Side-chain changes in a minibinder against a Salinivibrio DUF4123 protein

The target is a DUF4123 domain-containing protein from Salinivibrio, and the sequence used may be a single domain of it. Its binding site combines strands and helices bearing nonpolar side chains with loops that carry arginines.

Target sequence: MATHYWLLVDAVRISDAAQLIQEHFSVVQILPLYAGTPFDYLLEQSPYLVNMGSDIANVETWRTLPYFDTSSVIFAVDDNICADDFIAHLQAMLKIDVAGQVLCLRFQSQRFWDAVLAQANTDDIAQCLGPSKGVFWFNSDDVPVCLYKPNPFTPVEGEQQDSVFKQWV

Starting binder, 71 residues: MSFKESIVEYALNNIDKDQYIDLLIPRKNGSVYDIEPPDSEDGEIKFVIIDLSDGSYEILSKEEFLEFLKQ

Predicted complex (target, then binder):
């Protein structure tokens, strides 16, 4: 089973995001995440979702591009998952209703996934990841980390996290 | 409430404790705001909200920021 990697890049923090994506990453497909959602009117602020195929980004390129360490993440998605189902899951993540306030979550961020890692149980991880297998980001200590969807046959979360990045470096 | 919403609610309830989650804050009039992470340079936590249509900004206290969110 092959894995495809999807980069999600915040365009509010990274004003030249589309140019940097095209210059430094493999691009099979690129789309603005907000298109076709209730947040379509915010399309100019939309993060870019990039299908990189099986060719994951070079870790040092990803680390050194301005603001990519705080404001972009990579999802791992097995190739038997319908891309439209994965995209729809990410689109469903956008809306936050907290204390009667409707907000748009910019989950393409270090702070969000640091909080998920610190607070989530196995059901929470599965809820956040949806059909994706895992997510990769740089934590607040500039350390590459990952969070995998729980699997009854693969329970070692910490080692799984560390070994994936070592395989790429 | 979903888990992602519980994360955001926790951050909003603890913004004076250096908790922060990236958001866009849409308004009923169609305006949309970004916020910069809280800055405590002067010994008080201050929030910069930025209207993304024109780049104009305001600097808010914690109380003003929470009131801003209710609008």
């Amino acid at each position: 089973m092959a894995t495809h990697y999807w980069l999600l890049v915040d365009a509010v923090r990274i004003s030249d995001a589309a140019q940097l994506i095209q210059e430094h990453f493999s691009v099979v497909q690129i789309l603005p995440l907000y298109a076709g959602t209730p947040f379509d009117y915010l399309l100019e602020q939309s993060p870019y979702l990039v299908n990189m195929g099986s060719d994951i980004a070079n870790v040092e390129t990803w680390r050194t591009l301005p603001y990519f360490d705080t404001s972009s993440v990579i999802f791992a998605v097995d190739d038997n998952i319908c891309a439209d189902d994965f995209i729809a899951h990410l689109q469903a993540m956008l809306k936050i209703d907290v204390a009667g306030q409707v907000l748009c979550l910019r989950f393409q961020s270090q702070r969000f996934w640091d909080a998920v890692l610190a607070q989530a149980n196995t059901d929470d991880i599965a809820q956040c990841l949806g059909p994706s297998k895992g997510v990769f980001w740089f934590n607040s200590d500039d350390v590459p980390v990952c969070l995998y969807k729980p699997n009854p046959f693969t329970p070692v979360e910490g080692e799984q996290q560390d070994s994936v990045f070592k395989q790429w470096v | 409430m979903s888990f992602k919403e519980s994360i955001v609610e926790y951050a909003l309830n603890n913004i004076d404790k250096d908790q922060y989650i990236d958001l866009l804050i849409p308004r009923k009039n169609g305006s949309v705001y970004d916020i910069e992470p809280p800055d405590s340079e002067d010994g008080e936590i201050k929030f910069v909200i930025i209207d993304l249509s024109d780049g104009s900004y305001e600097i808010l206290s914690k109380e003003e920021f929470l009131e801003f969110l209710k609008q």

All structures and outcomes here are computed, not measured, and real binding may differ.

At the start, the binder's first helix lies against target Ile96, Val98, Phe112 and Val116. A loop at binder positions 18 to 22 passes target Arg13, Arg106 and Arg111, then leads into the first strand, which runs alongside target Leu103 to Leu105. Each variant is made from the incumbent, the best design so far.

Variant 1. With p.Asp22Trp in place, the target is predicted to be engaged less well than by the incumbent. The binder's loop aspartate forms salt bridges with target Arg13 and Arg106. Tryptophan keeps the backbone hydrogen bond to Arg106 and lies against target Leu105, Ser109, Arg111 and Phe112, but it carries no charge. The added packing apparently cannot repay the lost salt bridges, and Asp22 stays.

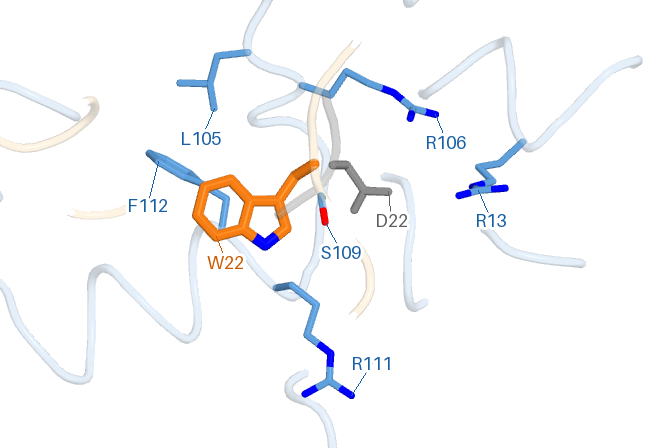
Close-up of p.Asp22Trp, with the old side chain in gray, the new one in orange and target residues, including Arg13, Arg106 and Arg111, in blue. Only one of the repeated predictions is pictured each time, with dashes for its possible hydrogen bonds; the text follows the consensus of the predictions, so the two can differ.

Variant 2. When p.Tyr20Pro is introduced into the incumbent, modelled binding is weakened. In the binder's loop, Tyr20 hydrogen-bonds to target Arg13 and rests against target Arg111. Proline offers only a backbone hydrogen bond to Arg111, and binder Asp18 and Ile21 lose their contacts with that arginine. Removing the aromatic ring, constraining the backbone, or both may be responsible. The change is dropped.

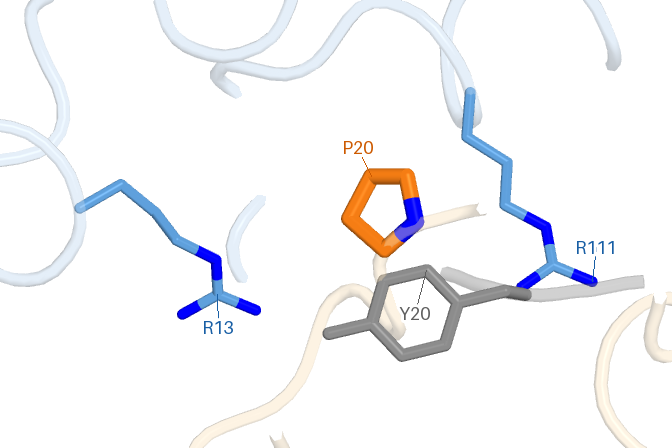
Close-up of p.Tyr20Pro with target Arg13 and Arg111, the old binder laid onto the new pose.

Variant 3. Once p.Ile21Tyr is in the sequence, affinity is expected to be far lower. The loop isoleucine sits against target Arg111 and Phe112, whereas tyrosine only grazes Arg111. The binder's first helix also loses packing on target Val98 and Phe112, suggesting that the larger ring fits poorly and disturbs more than its own neighbourhood. Ile21 is retained.

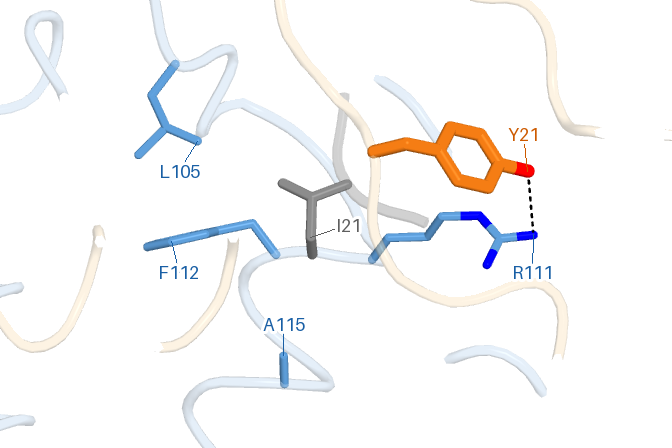
Close-up of p.Ile21Tyr with target Leu105, Arg111, Phe112 and Ala115.

Variant 4. With p.Leu24Lys in place, predicted engagement is far worse than the incumbent's. Leu24, in the binder's first strand, touches target Tyr34 and Arg106 and shares a backbone hydrogen bond with target Cys104. The lysine variant cannot be placed reliably, so its contacts are unknown. A positive charge beside target Arg106 is a plausible liability, and the leucine stays.

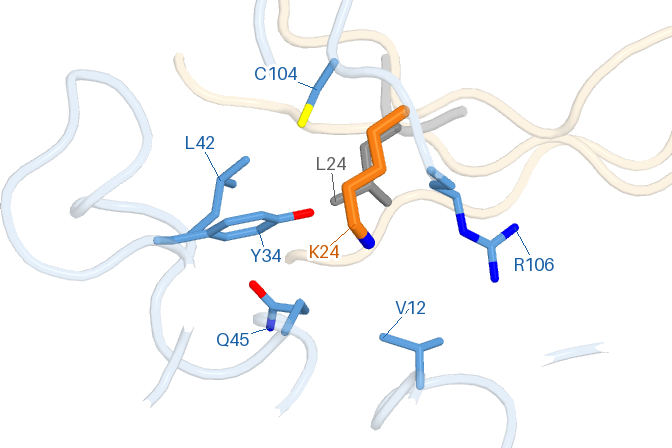
Close-up of p.Leu24Lys with target residues including Tyr34, Cys104 and Arg106.

Variant 5. When p.Leu24Ile + p.Pro37Trp is introduced, computed binding is weakened. Binder Ile24 keeps the backbone bond to target Cys104 and packs against it and Arg106, but no longer against target Tyr34. Binder Pro37, a loop residue that only brushes target Arg13, becomes a tryptophan lying on target Arg111. Losing the Tyr34 contact may matter, but the effects of the two changes cannot be separated. Neither is kept.

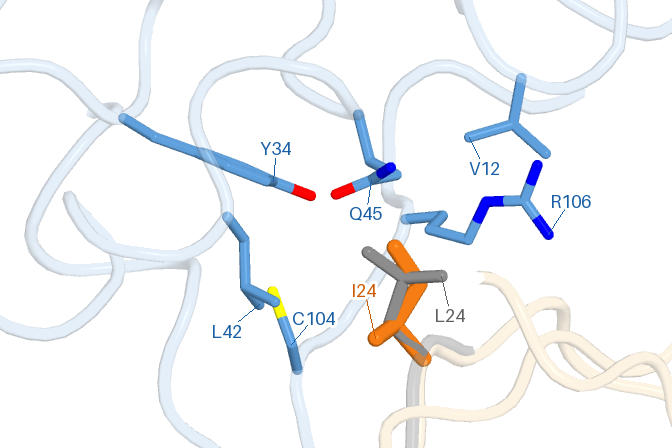
Close-up of p.Leu24Ile with target residues including Tyr34, Cys104 and Arg106.

Variant 6. Once p.Tyr10Thr is in the sequence, predicted affinity is essentially unchanged. Tyr10, in the binder's first helix, scarcely reaches target Gln119, and threonine makes no lasting contact, so the ring seems to contribute little. Elsewhere, binder Leu52 gains contact with target Val12, while binder Asp22 loses its salt bridge to target Arg106. With no net advantage, the incumbent stands.

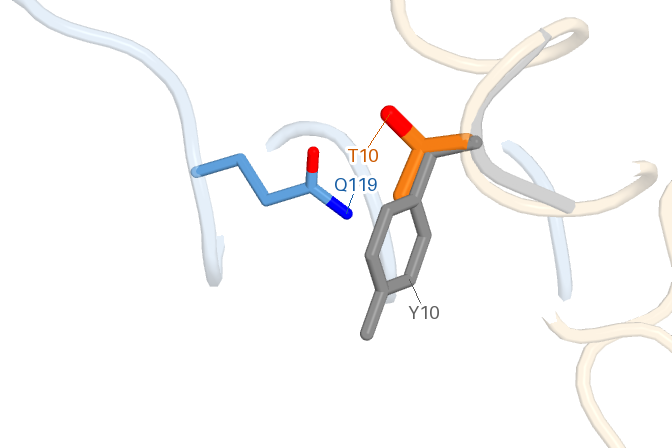
Close-up of p.Tyr10Thr with target Gln119.

Variant 7. With p.Ile7Glu in place, the target is expected to be engaged far less well. Ile7 projects from the binder's first helix onto a nonpolar patch of target Phe112, Ala115 and Val116. Glutamate makes only glancing contact with target Ala115 and Gln119. Burying a carboxylate without a partner is costly, which probably explains why it fails to cover the patch. The change is discarded.

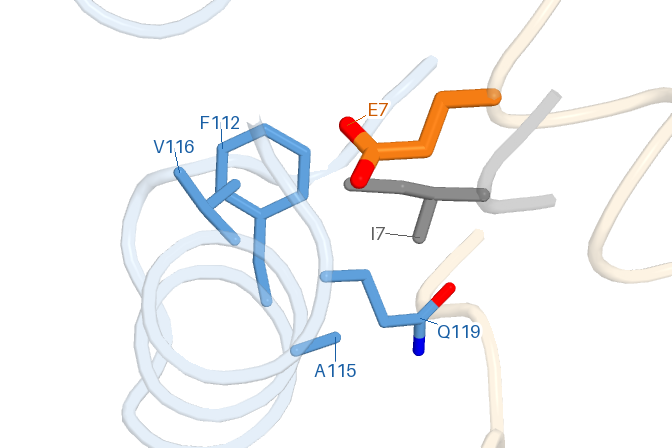
Close-up of p.Ile7Glu with target Phe112, Ala115, Val116 and Gln119.

Variant 8. When p.Lys4Gln is introduced into the incumbent, predicted binding is improved. The helical lysine hydrogen-bonds to the backbone of target Ala92, Met93 and Lys95 and lies against Met93, Ile96, Leu105 and Phe112. Glutamine keeps only the packing on Ile96, Leu105 and Phe112. Binder Ile7 shifts from target Val116 to Gln119 and binder Asp22 gains a hydrogen bond to target Ser109, while some other packing is lost. These contacts do not readily explain the gain; perhaps a neutral amide is cheaper to bury than a charge. This variant becomes the incumbent.

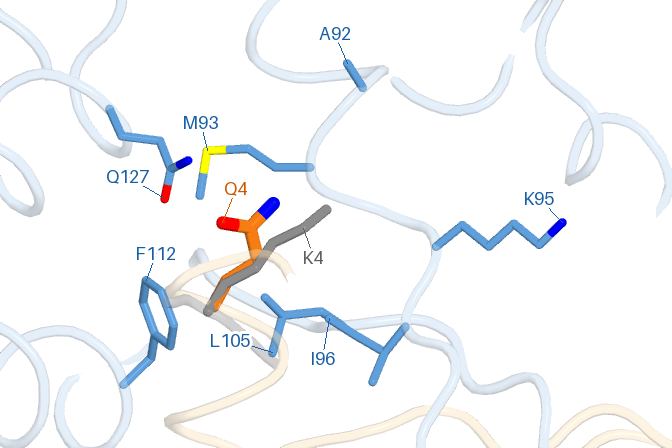
Close-up of p.Lys4Gln with target residues including Met93, Ile96, Leu105 and Phe112.

Variant 9. Once p.Ile49Val is in the sequence, computed affinity is about the same. Position 49 lies in the binder's third strand, where neither side chain makes sustained contact with the target. Valine is likewise nonpolar and well suited to strands, so the fold probably tolerates it. The incumbent keeps Ile49.

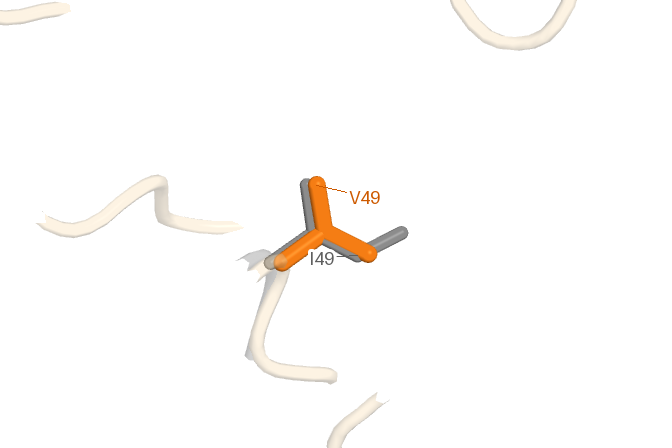
Close-up of p.Ile49Val, with no target residue near enough to be drawn.

Variant 10. With p.Glu5Val in place, modelled engagement is far worse than the incumbent's. Glu5, in the binder's first helix, lies along target Ile96 and Asp97 and hydrogen-bonds to the Asp97 backbone. Valine retains only the Ile96 contact. Its short, nonpolar side chain cannot make that hydrogen bond and is less favorable in a helix, and either could contribute. Glu5 stays.

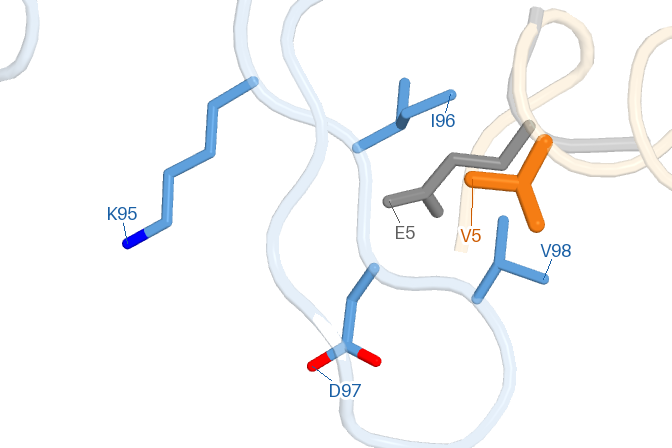
Close-up of p.Glu5Val with target Lys95, Ile96, Asp97 and Val98.

Variant 11. When p.Glu9Gln is introduced, binding is predicted to be left essentially unchanged. One turn further along the binder's helix, glutamate and glutamine both rest on target Val98. They have similar shapes, so this contact seems not to depend on charge. The change is not carried forward.

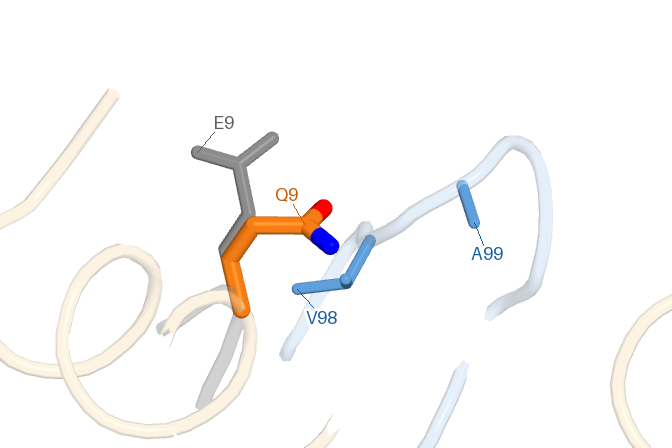
Close-up of p.Glu9Gln with target Val98 and Ala99.

Variant 12. Once p.Val32Thr is in the sequence, affinity is expected to be lower. In the binder's second strand, both residues touch target Leu42, and the only contact lost is a backbone hydrogen bond from binder Phe3 to target Gln127. Threonine replaces a methyl group with a hydroxyl, plausibly a poorer neighbour for leucine despite the similar shape. Val32 is retained.

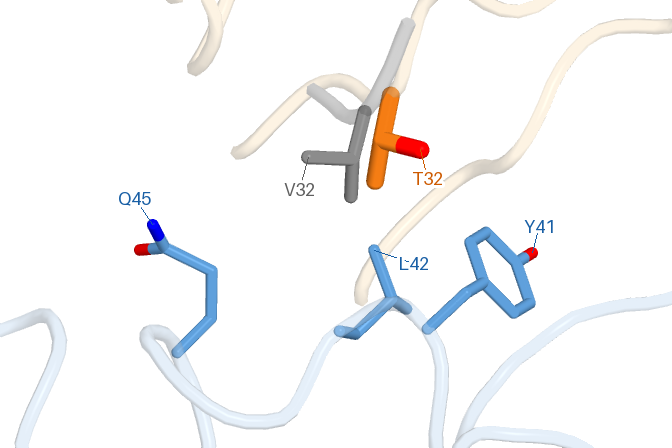
Close-up of p.Val32Thr with target Tyr41, Leu42 and Gln45.

Variant 13. With p.Tyr20Leu + p.Leu23Phe in place, the target is predicted to be engaged far less well. In the incumbent, the loop's Tyr20 rests on target Arg111, while the first strand's Leu23 meets target Leu103 and Leu105 and makes a backbone hydrogen bond to target Arg106. No trustworthy bound arrangement emerges for the variant, and this result alone cannot assign the loss to either change. Both are dropped.

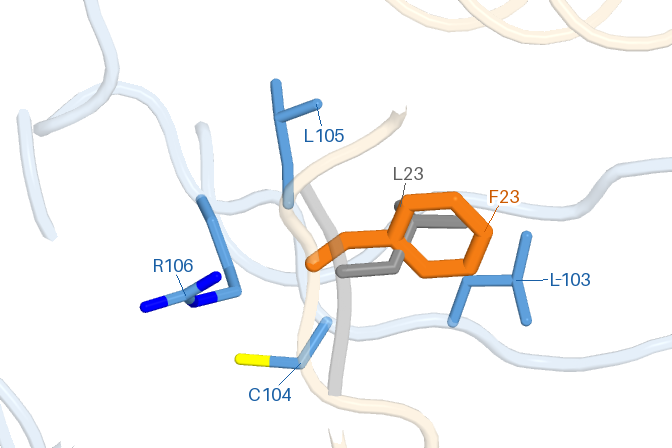
Close-up of p.Leu23Phe with target Leu103, Cys104, Leu105 and Arg106.

Variant 14. When p.Gln4Pro + p.Pro26Val is introduced, computed binding is greatly weakened. Binder Gln4 packs against target Ile96, Leu105 and Phe112, whereas proline only skims Ile96, Leu105 and Gln127. In the binder's first strand, the loosely contacting Pro26 becomes a valine that meets target Phe39 and makes a backbone hydrogen bond to target Gln101. Binder Leu23 and Leu24 lose contacts with target Arg106 and Tyr34, respectively. Poorer helix packing or a shifted strand could be the cause, and neither change is kept.

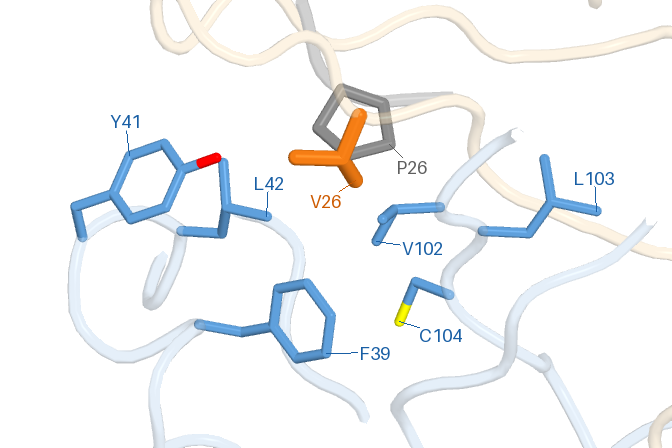
Close-up of p.Pro26Val with target residues including Phe39, Val102 and Leu103.

Variant 15. Once p.Tyr20Leu alone is in the sequence, predicted affinity is far lower. The binder loses the ring that lies on target Arg111 and again has no dependable placement. This change is therefore enough to produce a loss like that of variant 13. A flat aromatic ring can stack against arginine's guanidinium group, which may be what leucine fails to replace. The incumbent stands.

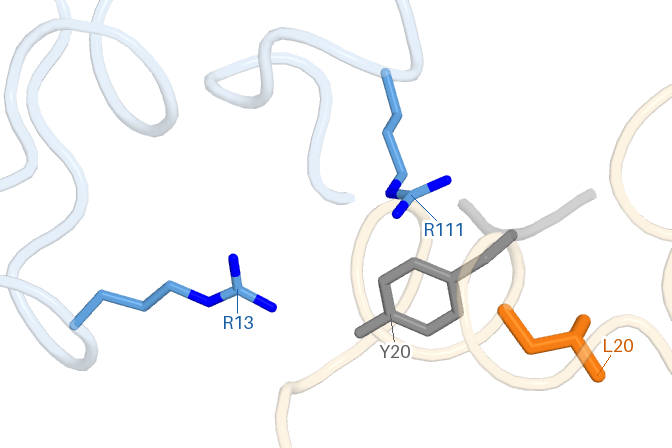
Close-up of p.Tyr20Leu with target Arg13 and Arg111.

Variant 16. With p.Ile7Leu + p.Tyr20Phe in place, modelled engagement is better than the incumbent's. Binder Leu7 keeps the isoleucine's contacts with target Phe112, Ala115 and Gln119 and also reaches Val116. Binder Phe20 rests on target Arg111 as tyrosine does, suggesting that the hydroxyl is dispensable. Fuller coverage of the nonpolar patch may help, but neither change can be credited alone. Both join Gln4 in the new incumbent.

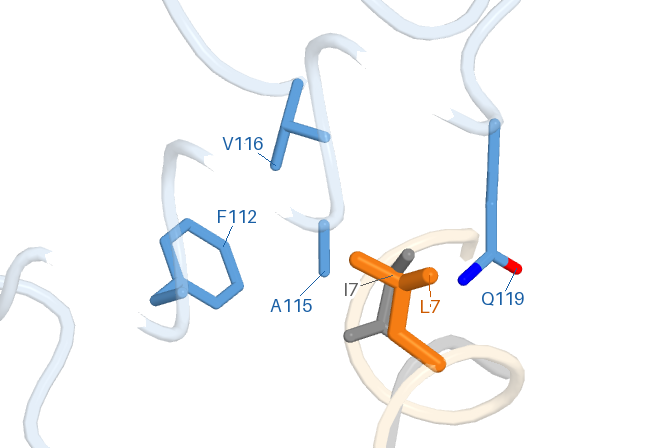
Close-up of p.Ile7Leu with target Phe112, Ala115, Val116 and Gln119.

Variant 17. When p.Leu23Asp is introduced, binding is expected to be greatly weakened. Leu23, in the binder's first strand, lies against target Leu103 and Leu105. The aspartate variant's position is too uncertain for contacts to be read, but a short, charged side chain is probably a poor match for those leucines. The change is discarded.

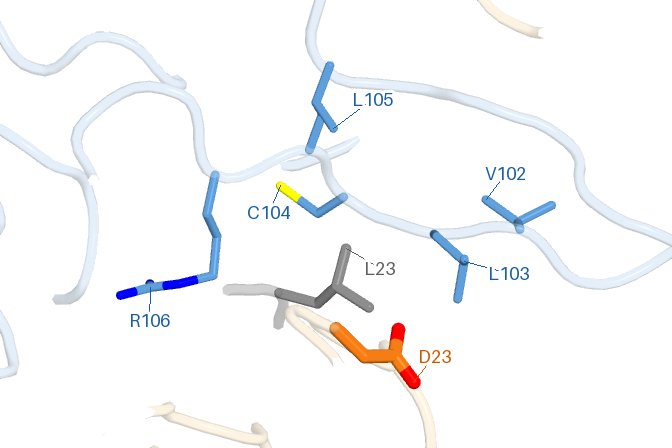
Close-up of p.Leu23Asp with target residues including Leu103, Leu105 and Arg106.

Variant 18. Once p.Leu23Phe is in the sequence, predicted affinity is higher. Binder Phe23 keeps the contact with target Leu103 but gives up target Leu105 and the backbone bond to Arg106. Binder Asp22 gains a salt bridge to target Arg111 and binder Tyr10 settles on target Gln119, while binder Phe3, Gln4 and Leu24 lose contacts. This mixed exchange does not clearly explain the gain. The result does suggest that p.Tyr20Leu drives the loss in variant 13, although the surrounding sequence now differs. Phe23 is carried forward.

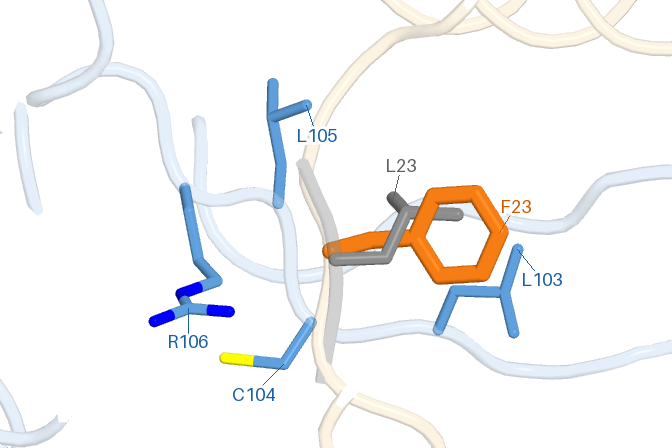
Close-up of p.Leu23Phe with target Leu103, Cys104, Leu105 and Arg106.

The best design overall is variant 18, which carries p.Lys4Gln + p.Ile7Leu + p.Tyr20Phe + p.Leu23Phe. It is predicted to bind far better than the starting design, and its interface is modelled with confidence.

Final binder: MSFQESLVEYALNNIDKDQFIDFLIPRKNGSVYDIEPPDSEDGEIKFVIIDLSDGSYEILSKEEFLEFLKQ

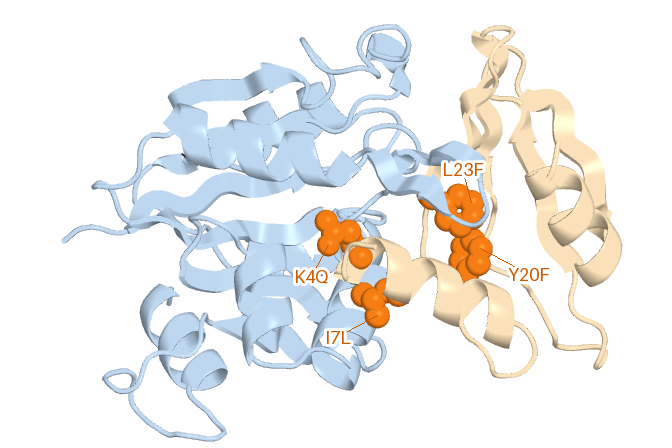
The whole final complex, with the target in pale blue, the binder in pale orange and the side chains that differ from the start as orange spheres.

The predictions favor a binder whose first helix covers the target's nonpolar surface. Binder Phe3, never varied, and Leu7 lie around target Val116, and neutral glutamine is preferred to lysine at position 4, beside target Leu105 and Phe112. Glutamate suits binder position 5, where it bonds to the backbone of target Asp97. Binder positions 9, 10 and 49 tolerate the changes tried.

In the binder's loop, the predictions favor an aromatic ring at position 20 against target Arg111, isoleucine at 21 against target Phe112, and aspartate at 22, which pairs with the target's arginines, as does the unvaried binder Asp34. In the binder's strands they favor nonpolar side chains: Phe23 on target Leu103, Leu24 with its backbone bonded to target Cys104, and Val32 on target Leu42.

The predictions argue against glutamate at binder position 7, aspartate at 23, lysine at 24 and threonine at 32, all of which put polar groups where nonpolar ones pack. They also disfavor valine at 5, leucine or proline in place of the aromatic ring at 20, and bulky aromatic replacements at 21 and 22.